# Designing a minibinder against a YCII-related protein

The target is a YCII-related domain-containing protein from Devosia sp., or possibly one domain of it: MRWIAIFTNKVNTQKLREAHLQAHLEYFSAQTKITLAGSTTPHGSSASNGGVWVIKDASYEEALKICEDDPFFIAGLRQRIDLFEYKVAPKFENAV

The starting binder has 82 residues: LEKILEAFKRELIELAKGAKDKDEFLRAMMRLFMRYVRAVAKKYPPEEHKRFVREAYKLMKATFRAYYGSDDDDDFFEFLDF

Co-folded model of the target and the binder:
Amino acid sequence: MRWIAIFTNKVNTQKLREAHLQAHLEYFSAQTKITLAGSTTPHGSSASNGGVWVIKDASYEEALKICEDDPFFIAGLRQRIDLFEYKVAPKFENAV
Amino acid sequence: LEKILEAFKRELIELAKGAKDKDEFLRAMMRLFMRYVRAVAKKYPPEEHKRFVREAYKLMKATFRAYYGSDDDDDFFEFLDF
Repeated sequence: MRWIAIFTNKVNTQKLREAHLQAHLEYFSAQTKITLAGSTTPHGSSASNGGVWVIKDASYEEALKICEDDPFFIAGLRQRIDLFEYKVAPKFENAV
Repeated sequence: LEKILEAFKRELIELAKGAKDKDEFLRAMMRLFMRYVRAVAKKYPPEEHKRFVREAYKLMKATFRAYYGSDDDDDFFEFLDF
């Protein structure tokens, strides 16, 4: 199964990001099942409010564990994870 | 692994010299980093992969600060926040 994870960050997370970014990059770079990743920024803001991952070939429990083992989540940077099964139009199956 | 880190550092500095602005540098830097990480992950065990990421992160942060100053650190940290 394929999943989309939508991360909503807590407010005023700049120091948490600085403190944990190295560990996050180590974790993220080791993940073989994350097929798309990016940050989101609200219109008119200079600061990210979260991000999106797409996770392939996982159960719900495995996909959730991938999200929750992230140093950013462990440090409390993420306020919420919305984890949905993600069905991809056939044209884009190799993009994600 | 030391030779791979030296190659990464050399290419990173060339990107910094060639970039027209901070955004162009950050985008090129991330493409370079991900290319090297994928290569290291295929060839080396997990401990060497972690060491590469740790050292590459230090190099990226130091290079960014050298060209754009520490007052812009937020842009560096936000750009790497996937």

The site follows a helical stretch of the target from Arg17 to Ala30, together with nearby strands and loops. Binder helix 3 lays Val53 and Tyr57 against target Leu21, Gln22 and Leu25, while Val37 of helix 2 meets target Ser29. Helix 4 and the tail after it place acidic side chains near target Arg17. Every structure and binding outcome here comes from computation, not from experiment.

Each mutant is built on the running best and compared with it. All mutations are in the binder.

## The acidic end and its aromatic neighbours

What does Ser70Glu, in the loop before helix 4, do to binding?

Prediction: Affinity is expected to stay about the same. Neither serine nor glutamate keeps a lasting contact with the target, so the added charge has no evident partner. The starting design remains the running best.

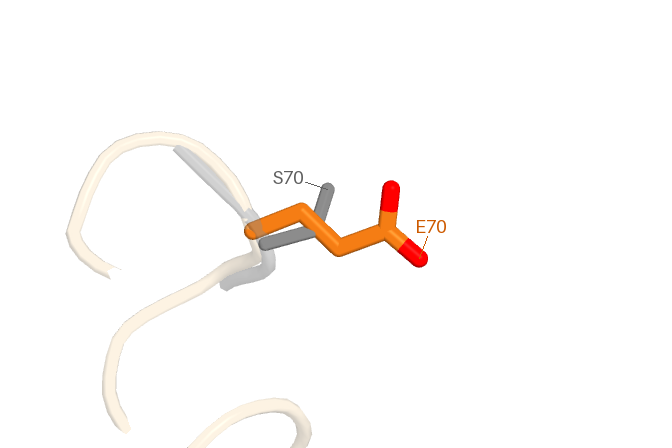
Ser70Glu, with no target residue near enough to draw; close-ups show the old side chain in gray, the new one in orange and target residues in blue. In every panel, a dashed line is a polar contact in that particular model; some don't hold up in repeat predictions, and the text doesn't count them.

How does Tyr57His/Phe77Tyr, in helices 3 and 4, compare?

Prediction: Binding is expected to be similar, and the pair is not kept. Binder His57 holds on to target Leu21 and hydrogen bonds to Gln22, but loses the tyrosine's contact with Leu25. Binder Tyr77 adds target Arg17 to the phenylalanine's contacts with Glu18 and Leu21. The mutations could each be neutral or could offset one another.

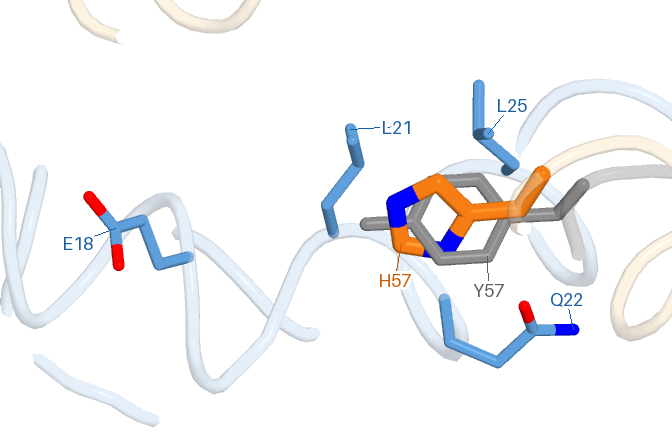
Tyr57His beside target Glu18, Leu21, Gln22 and Leu25.

What follows from Glu78Tyr in helix 4?

Prediction: Little change in affinity is expected. The glutamate's salt bridge to target Arg17 and hydrogen bond to the Ser48 backbone give way to a ring resting against Arg17, Ala47 and Ser48. Packing may make up for the lost polar bonds. The mutant is set aside.

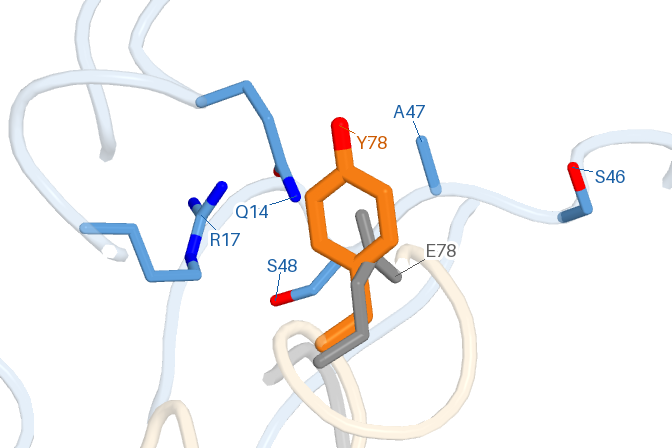
Glu78Tyr with target Arg17, Ala47 and Ser48.

Does Asp74Met, also in helix 4, make a difference?

Prediction: Predicted affinity holds level, so Asp74 stays. Methionine removes a negative charge near target Glu18 and still touches Gln14, but gives up the hydrogen bond to Gln14. Relief from repulsion may roughly balance that loss.

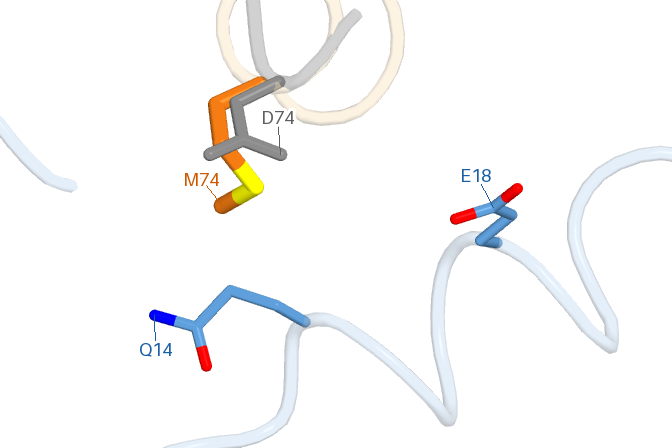
Asp74Met near target Gln14 and Glu18.

How does the shorter acid of Glu78Asp fare?

Prediction: The mutant is expected to bind about as well and is not adopted. Aspartate preserves the salt bridge to target Arg17 but loses the packing and the bond to the Ser48 backbone, which suggests that those contacts are dispensable here.

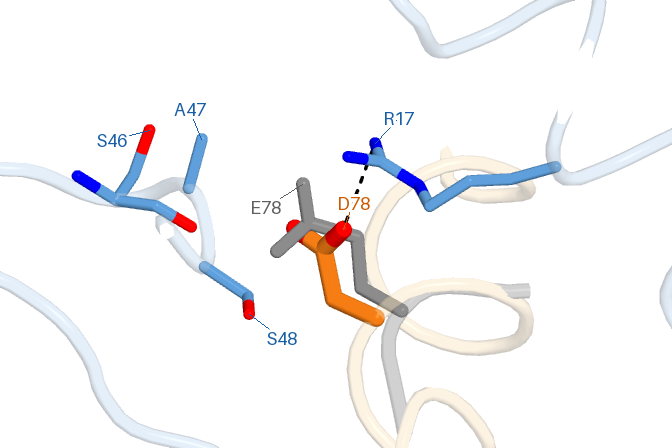
Glu78Asp with target Arg17, Ala47 and Ser48.

And the longer acid of Asp81Glu, in the tail?

Prediction: No real shift in binding is predicted. Glutamate remains paired with target Arg17 and reaches Phe72, while the aspartate's salt bridge to Arg78 disappears. The starting design is still the running best.

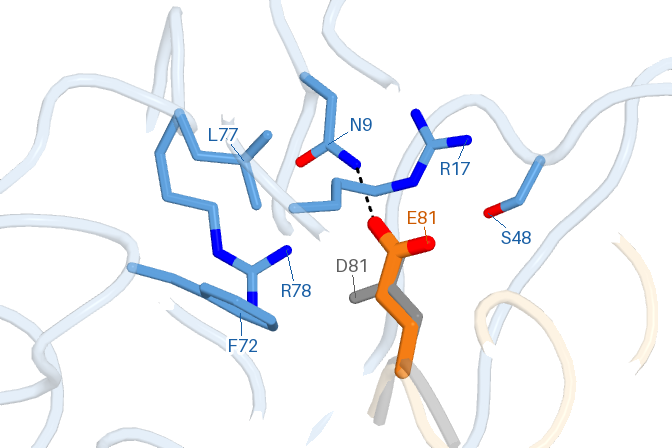
Asp81Glu among target Arg17, Phe72 and Arg78.

## The surface around target Leu25 and Ser29

What is the effect of His49Thr/Lys50Tyr in helix 3?

Prediction: This mutant is expected to be a weaker binder and is dropped. Binder His49 lies against target Ser29 and Ala30, whereas the shorter threonine only grazes Ser29. Tyr50 settles against target Glu26 and Ala30, replacing a lysine that scarcely reached Glu26. Losing the histidine ring or the positive charge near Glu26 could be responsible.

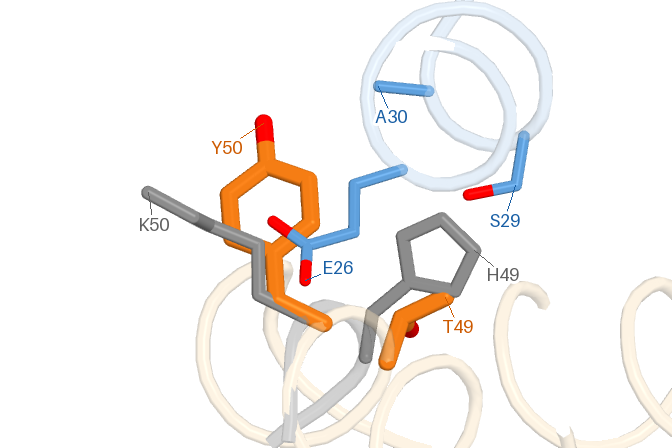
His49Thr/Lys50Tyr facing target Glu26, Ser29 and Ala30.

What happens with Met30Phe/Val37Ala in helix 2?

Prediction: Predicted affinity rises sharply, and this mutant becomes the running best. The new side chains themselves touch little. Binder Phe30 brushes target Leu25 and Phe28, where methionine had no stable contact, and Ala37 meets Ser29 more lightly than valine did.

Their neighbours gain more: binder Phe33 now presses on target Leu25, Met34 on Ser29 and His49 on Glu26. A smaller residue at 37 may let helix 2 sit closer, and the ring at 30 may support that fit, but neither mutation can be credited separately.

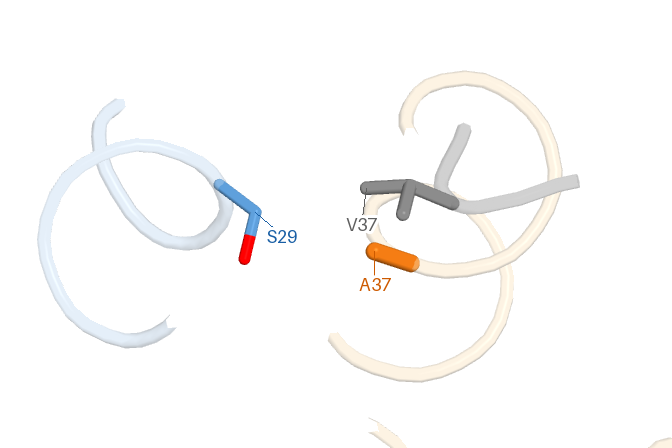
Val37Ala next to target Ser29.

How does Phe33Tyr/Tyr57Phe, adding a hydroxyl in helix 2 and removing one in helix 3, turn out?

Prediction: The pair is predicted to weaken binding and is not kept. Binder Phe57 retains the tyrosine's contacts with target Leu21, Gln22 and Leu25. Tyr33 stays on Leu25 and adds hydrogen bonds to its backbone and to Ser29, but binder Val53 loses Leu25. New hydrogen bonds may not repay disturbed hydrophobic packing.

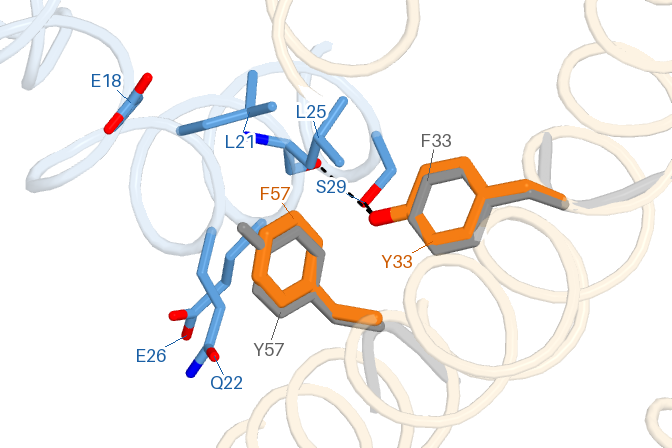
Phe33Tyr/Tyr57Phe along target Leu21, Gln22, Leu25 and Ser29.

## The tail and the face of helix 3

What does Asp81Ser do in the tail?

Prediction: It is expected to enhance affinity and joins the running best. Serine gives up the salt bridge to target Arg17, yet still lies against that residue and also touches Phe72. Elsewhere, binder Glu78 gains a hydrogen bond to target Ser48 and Phe33 reaches Ser29. A small neutral residue may be easier to bury here than either acid, especially as Glu78 already pairs with Arg17.

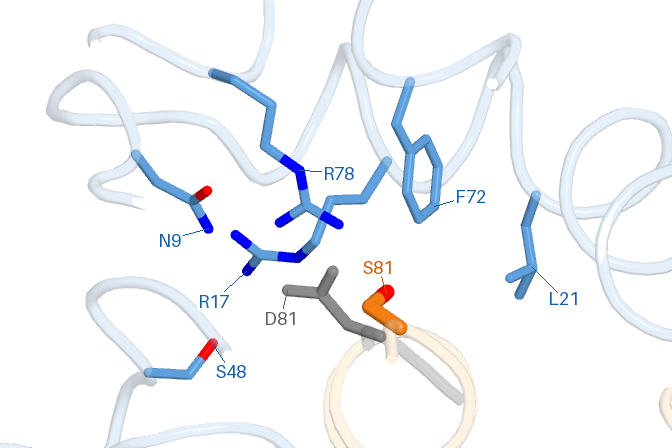
Asp81Ser among target Arg17, Ser48, Phe72 and Arg78.

How does Ala41Leu/Glu78Tyr, in helices 2 and 4, compare?

Prediction: Expected affinity is essentially unchanged, and the running best stands. Leu41 reaches target Ala30, which alanine did not. Tyr78 exchanges the Arg17 salt bridge and the bonds to Ser48 for a hydrogen bond to target Gln14, with its ring against Gln14, Arg17 and Ala47. Position 78 again appears tolerant.

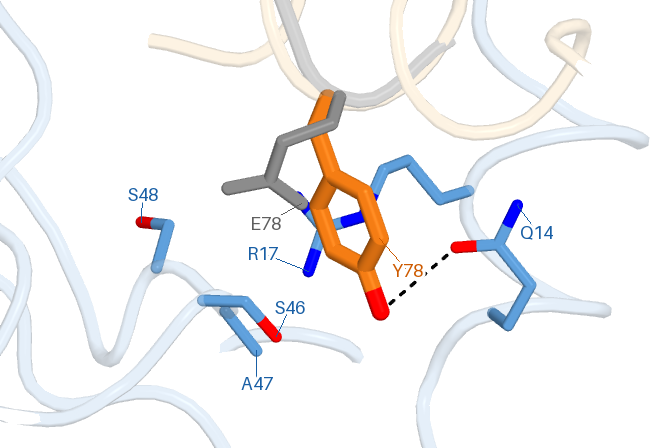
Glu78Tyr with target Gln14, Arg17, Ala47 and Ser48.

What does Tyr57His do on its own?

Prediction: Predicted affinity falls steeply, so Tyr57 stays. Histidine still touches target Leu21, Gln22 and Leu25 and adds a hydrogen bond to Gln22, so the contacts alone do not explain the drop. Its smaller, more polar ring may cover the leucines poorly. The earlier neutral result came with Phe77Tyr and before helix 2 and the tail changed, and either difference could have hidden this cost.

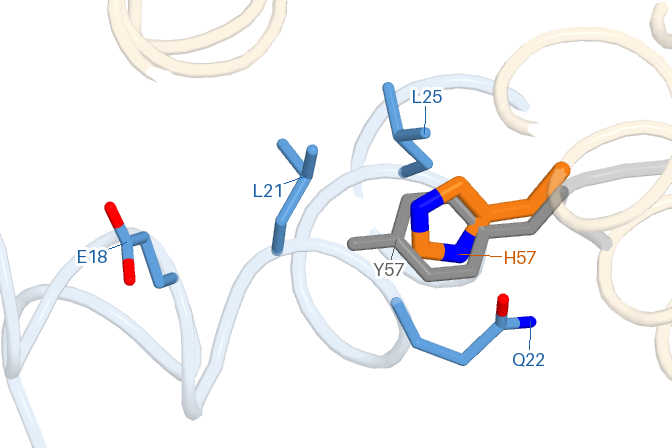
Tyr57His over target Leu21, Gln22 and Leu25.

What about His49Arg in helix 3?

Prediction: This mutation is expected to reduce affinity and is left behind. In the running best, binder His49 fits against target Glu26 and Ala30 and hydrogen bonds to Ser29. Arginine keeps only Ala30 and forms no salt bridge with Glu26. Together with the threonine mutant, this suggests that the compact polar ring suits the spot.

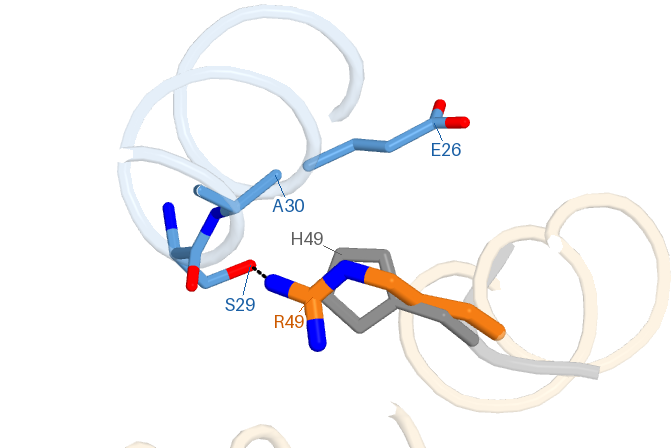
His49Arg facing target Glu26, Ser29 and Ala30.

## Helix 2 and the aromatic side chains

Does Arg38Lys in helix 2 matter?

Prediction: The two versions are expected to bind alike, and Arg38 is retained. Both long, basic side chains hydrogen bond to the backbone of target Gln31, so either donor seems adequate.

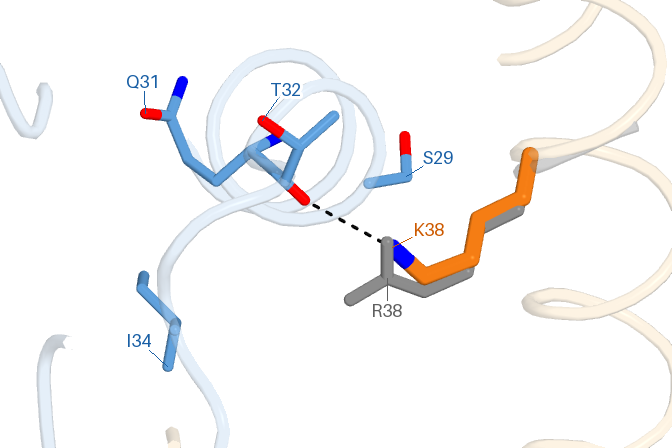
Arg38Lys near target Ser29, Gln31 and Thr32.

What is the result of Tyr57Phe alone?

Prediction: Predicted binding hardly moves, and the mutation is not taken up. Phenylalanine covers target Leu21, Gln22 and Leu25 just as tyrosine does, so the ring seems to matter more than the hydroxyl. This casts suspicion on Phe33Tyr in the earlier pair.

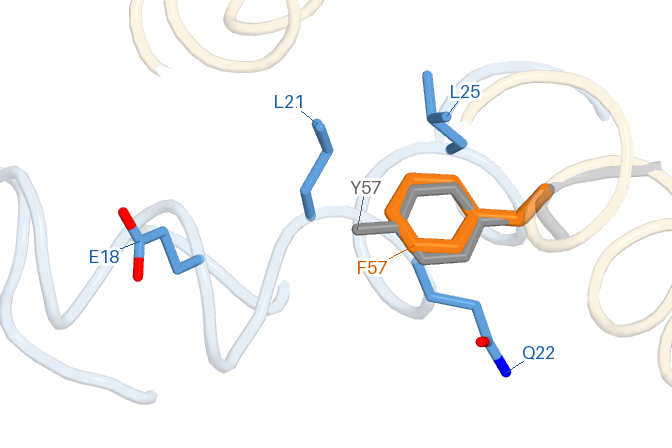
Tyr57Phe over target Leu21, Gln22 and Leu25.

How does Phe33Tyr/Phe76Gly, in helices 2 and 4, fare?

Prediction: A weaker binder is expected, and the running best is unchanged. Tyr33 keeps the contacts with target Leu25 and Ser29 and again bonds to the Leu25 backbone, and again binder Val53 loses Leu25. That recurrence hints that the hydroxyl disturbs the packing. However, Gly76 also removes a light contact with target Leu21 and may loosen helix 4, so the cause remains uncertain.

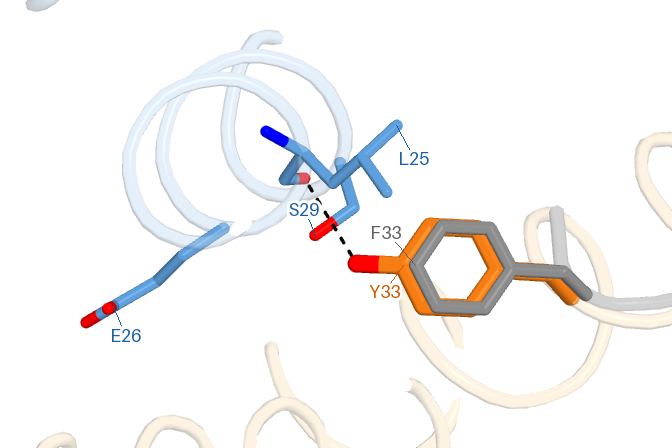
Phe33Tyr beside target Leu25, Glu26 and Ser29.

What does Phe77Tyr in helix 4 do by itself?

Prediction: It is predicted to strengthen binding and is carried into the running best. The ring remains against target Glu18, loses Leu21 and makes no new hydrogen bond, so the contacts do not account for the gain. A hydroxyl may simply suit this polar edge of the site.

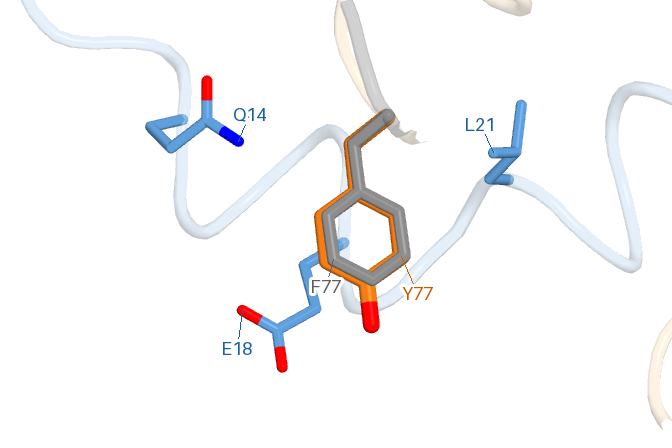
Phe77Tyr near target Gln14, Glu18 and Leu21.

What follows from Ala37Gly in helix 2?

Prediction: Affinity is expected to fall greatly, and Ala37 stays. The alanine's faint contact with target Ser29 vanishes, binder Phe33 and Met34 also lose Ser29, and Arg38 no longer bonds to the Gln31 backbone. A new salt bridge from binder Arg54 to target Glu26 does not compensate. Glycine favors helices much less than alanine does, so it may unsettle this whole stretch.

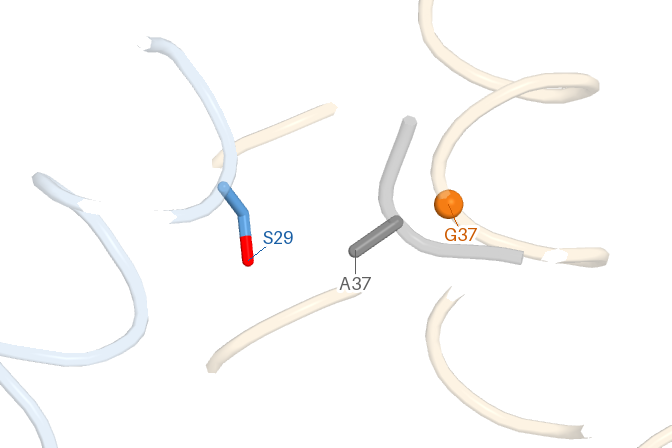
Ala37Gly next to target Ser29.

## What the target wants from a binder

The best design overall carries Met30Phe/Val37Ala/Phe77Tyr/Asp81Ser. It has a confidently modelled interface and is expected to be a much stronger binder than the starting design.

Its sequence is: LEKILEAFKRELIELAKGAKDKDEFLRAMFRLFMRYARAVAKKYPPEEHKRFVREAYKLMKATFRAYYGSDDDDDFYEFLSF

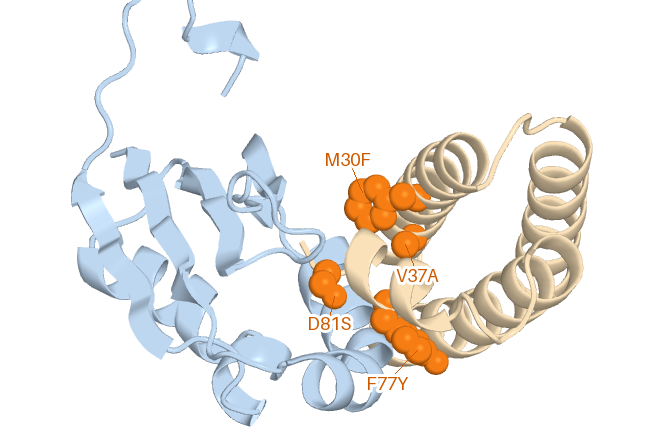
The final complex, with the target in pale blue, the binder in pale orange and the side chains that differ from the start as orange spheres.

The predictions favor hydrophobic cover for target Leu21, Leu25 and Phe28, supplied by binder Phe30, Phe33, Met34, Val53, Tyr57, Phe76 and Leu80. Position 57 does best with tyrosine or phenylalanine. Near target Ser29, they favor alanine at binder position 37, introduced together with Phe30, and histidine at 49. Either arginine or lysine at 38 can reach the target Gln31 backbone.

At the other end, the predictions favor tyrosine at binder position 77, beside target Glu18, and a small neutral serine at 81, against target Arg17 and Phe72. Binder Phe82 bonds through its backbone to target His24 and Trp53, though its importance is untested. Positions 70, 74 and 78 tolerate the substitutions tried.

The changes to avoid on these predictions are glycine at 37, histidine at 57, arginine at 49 and, less certainly, threonine at 49 or tyrosine at 33. An extra hydrogen bond or salt bridge is a poor guide here, and close packing along the target helix appears to count for more.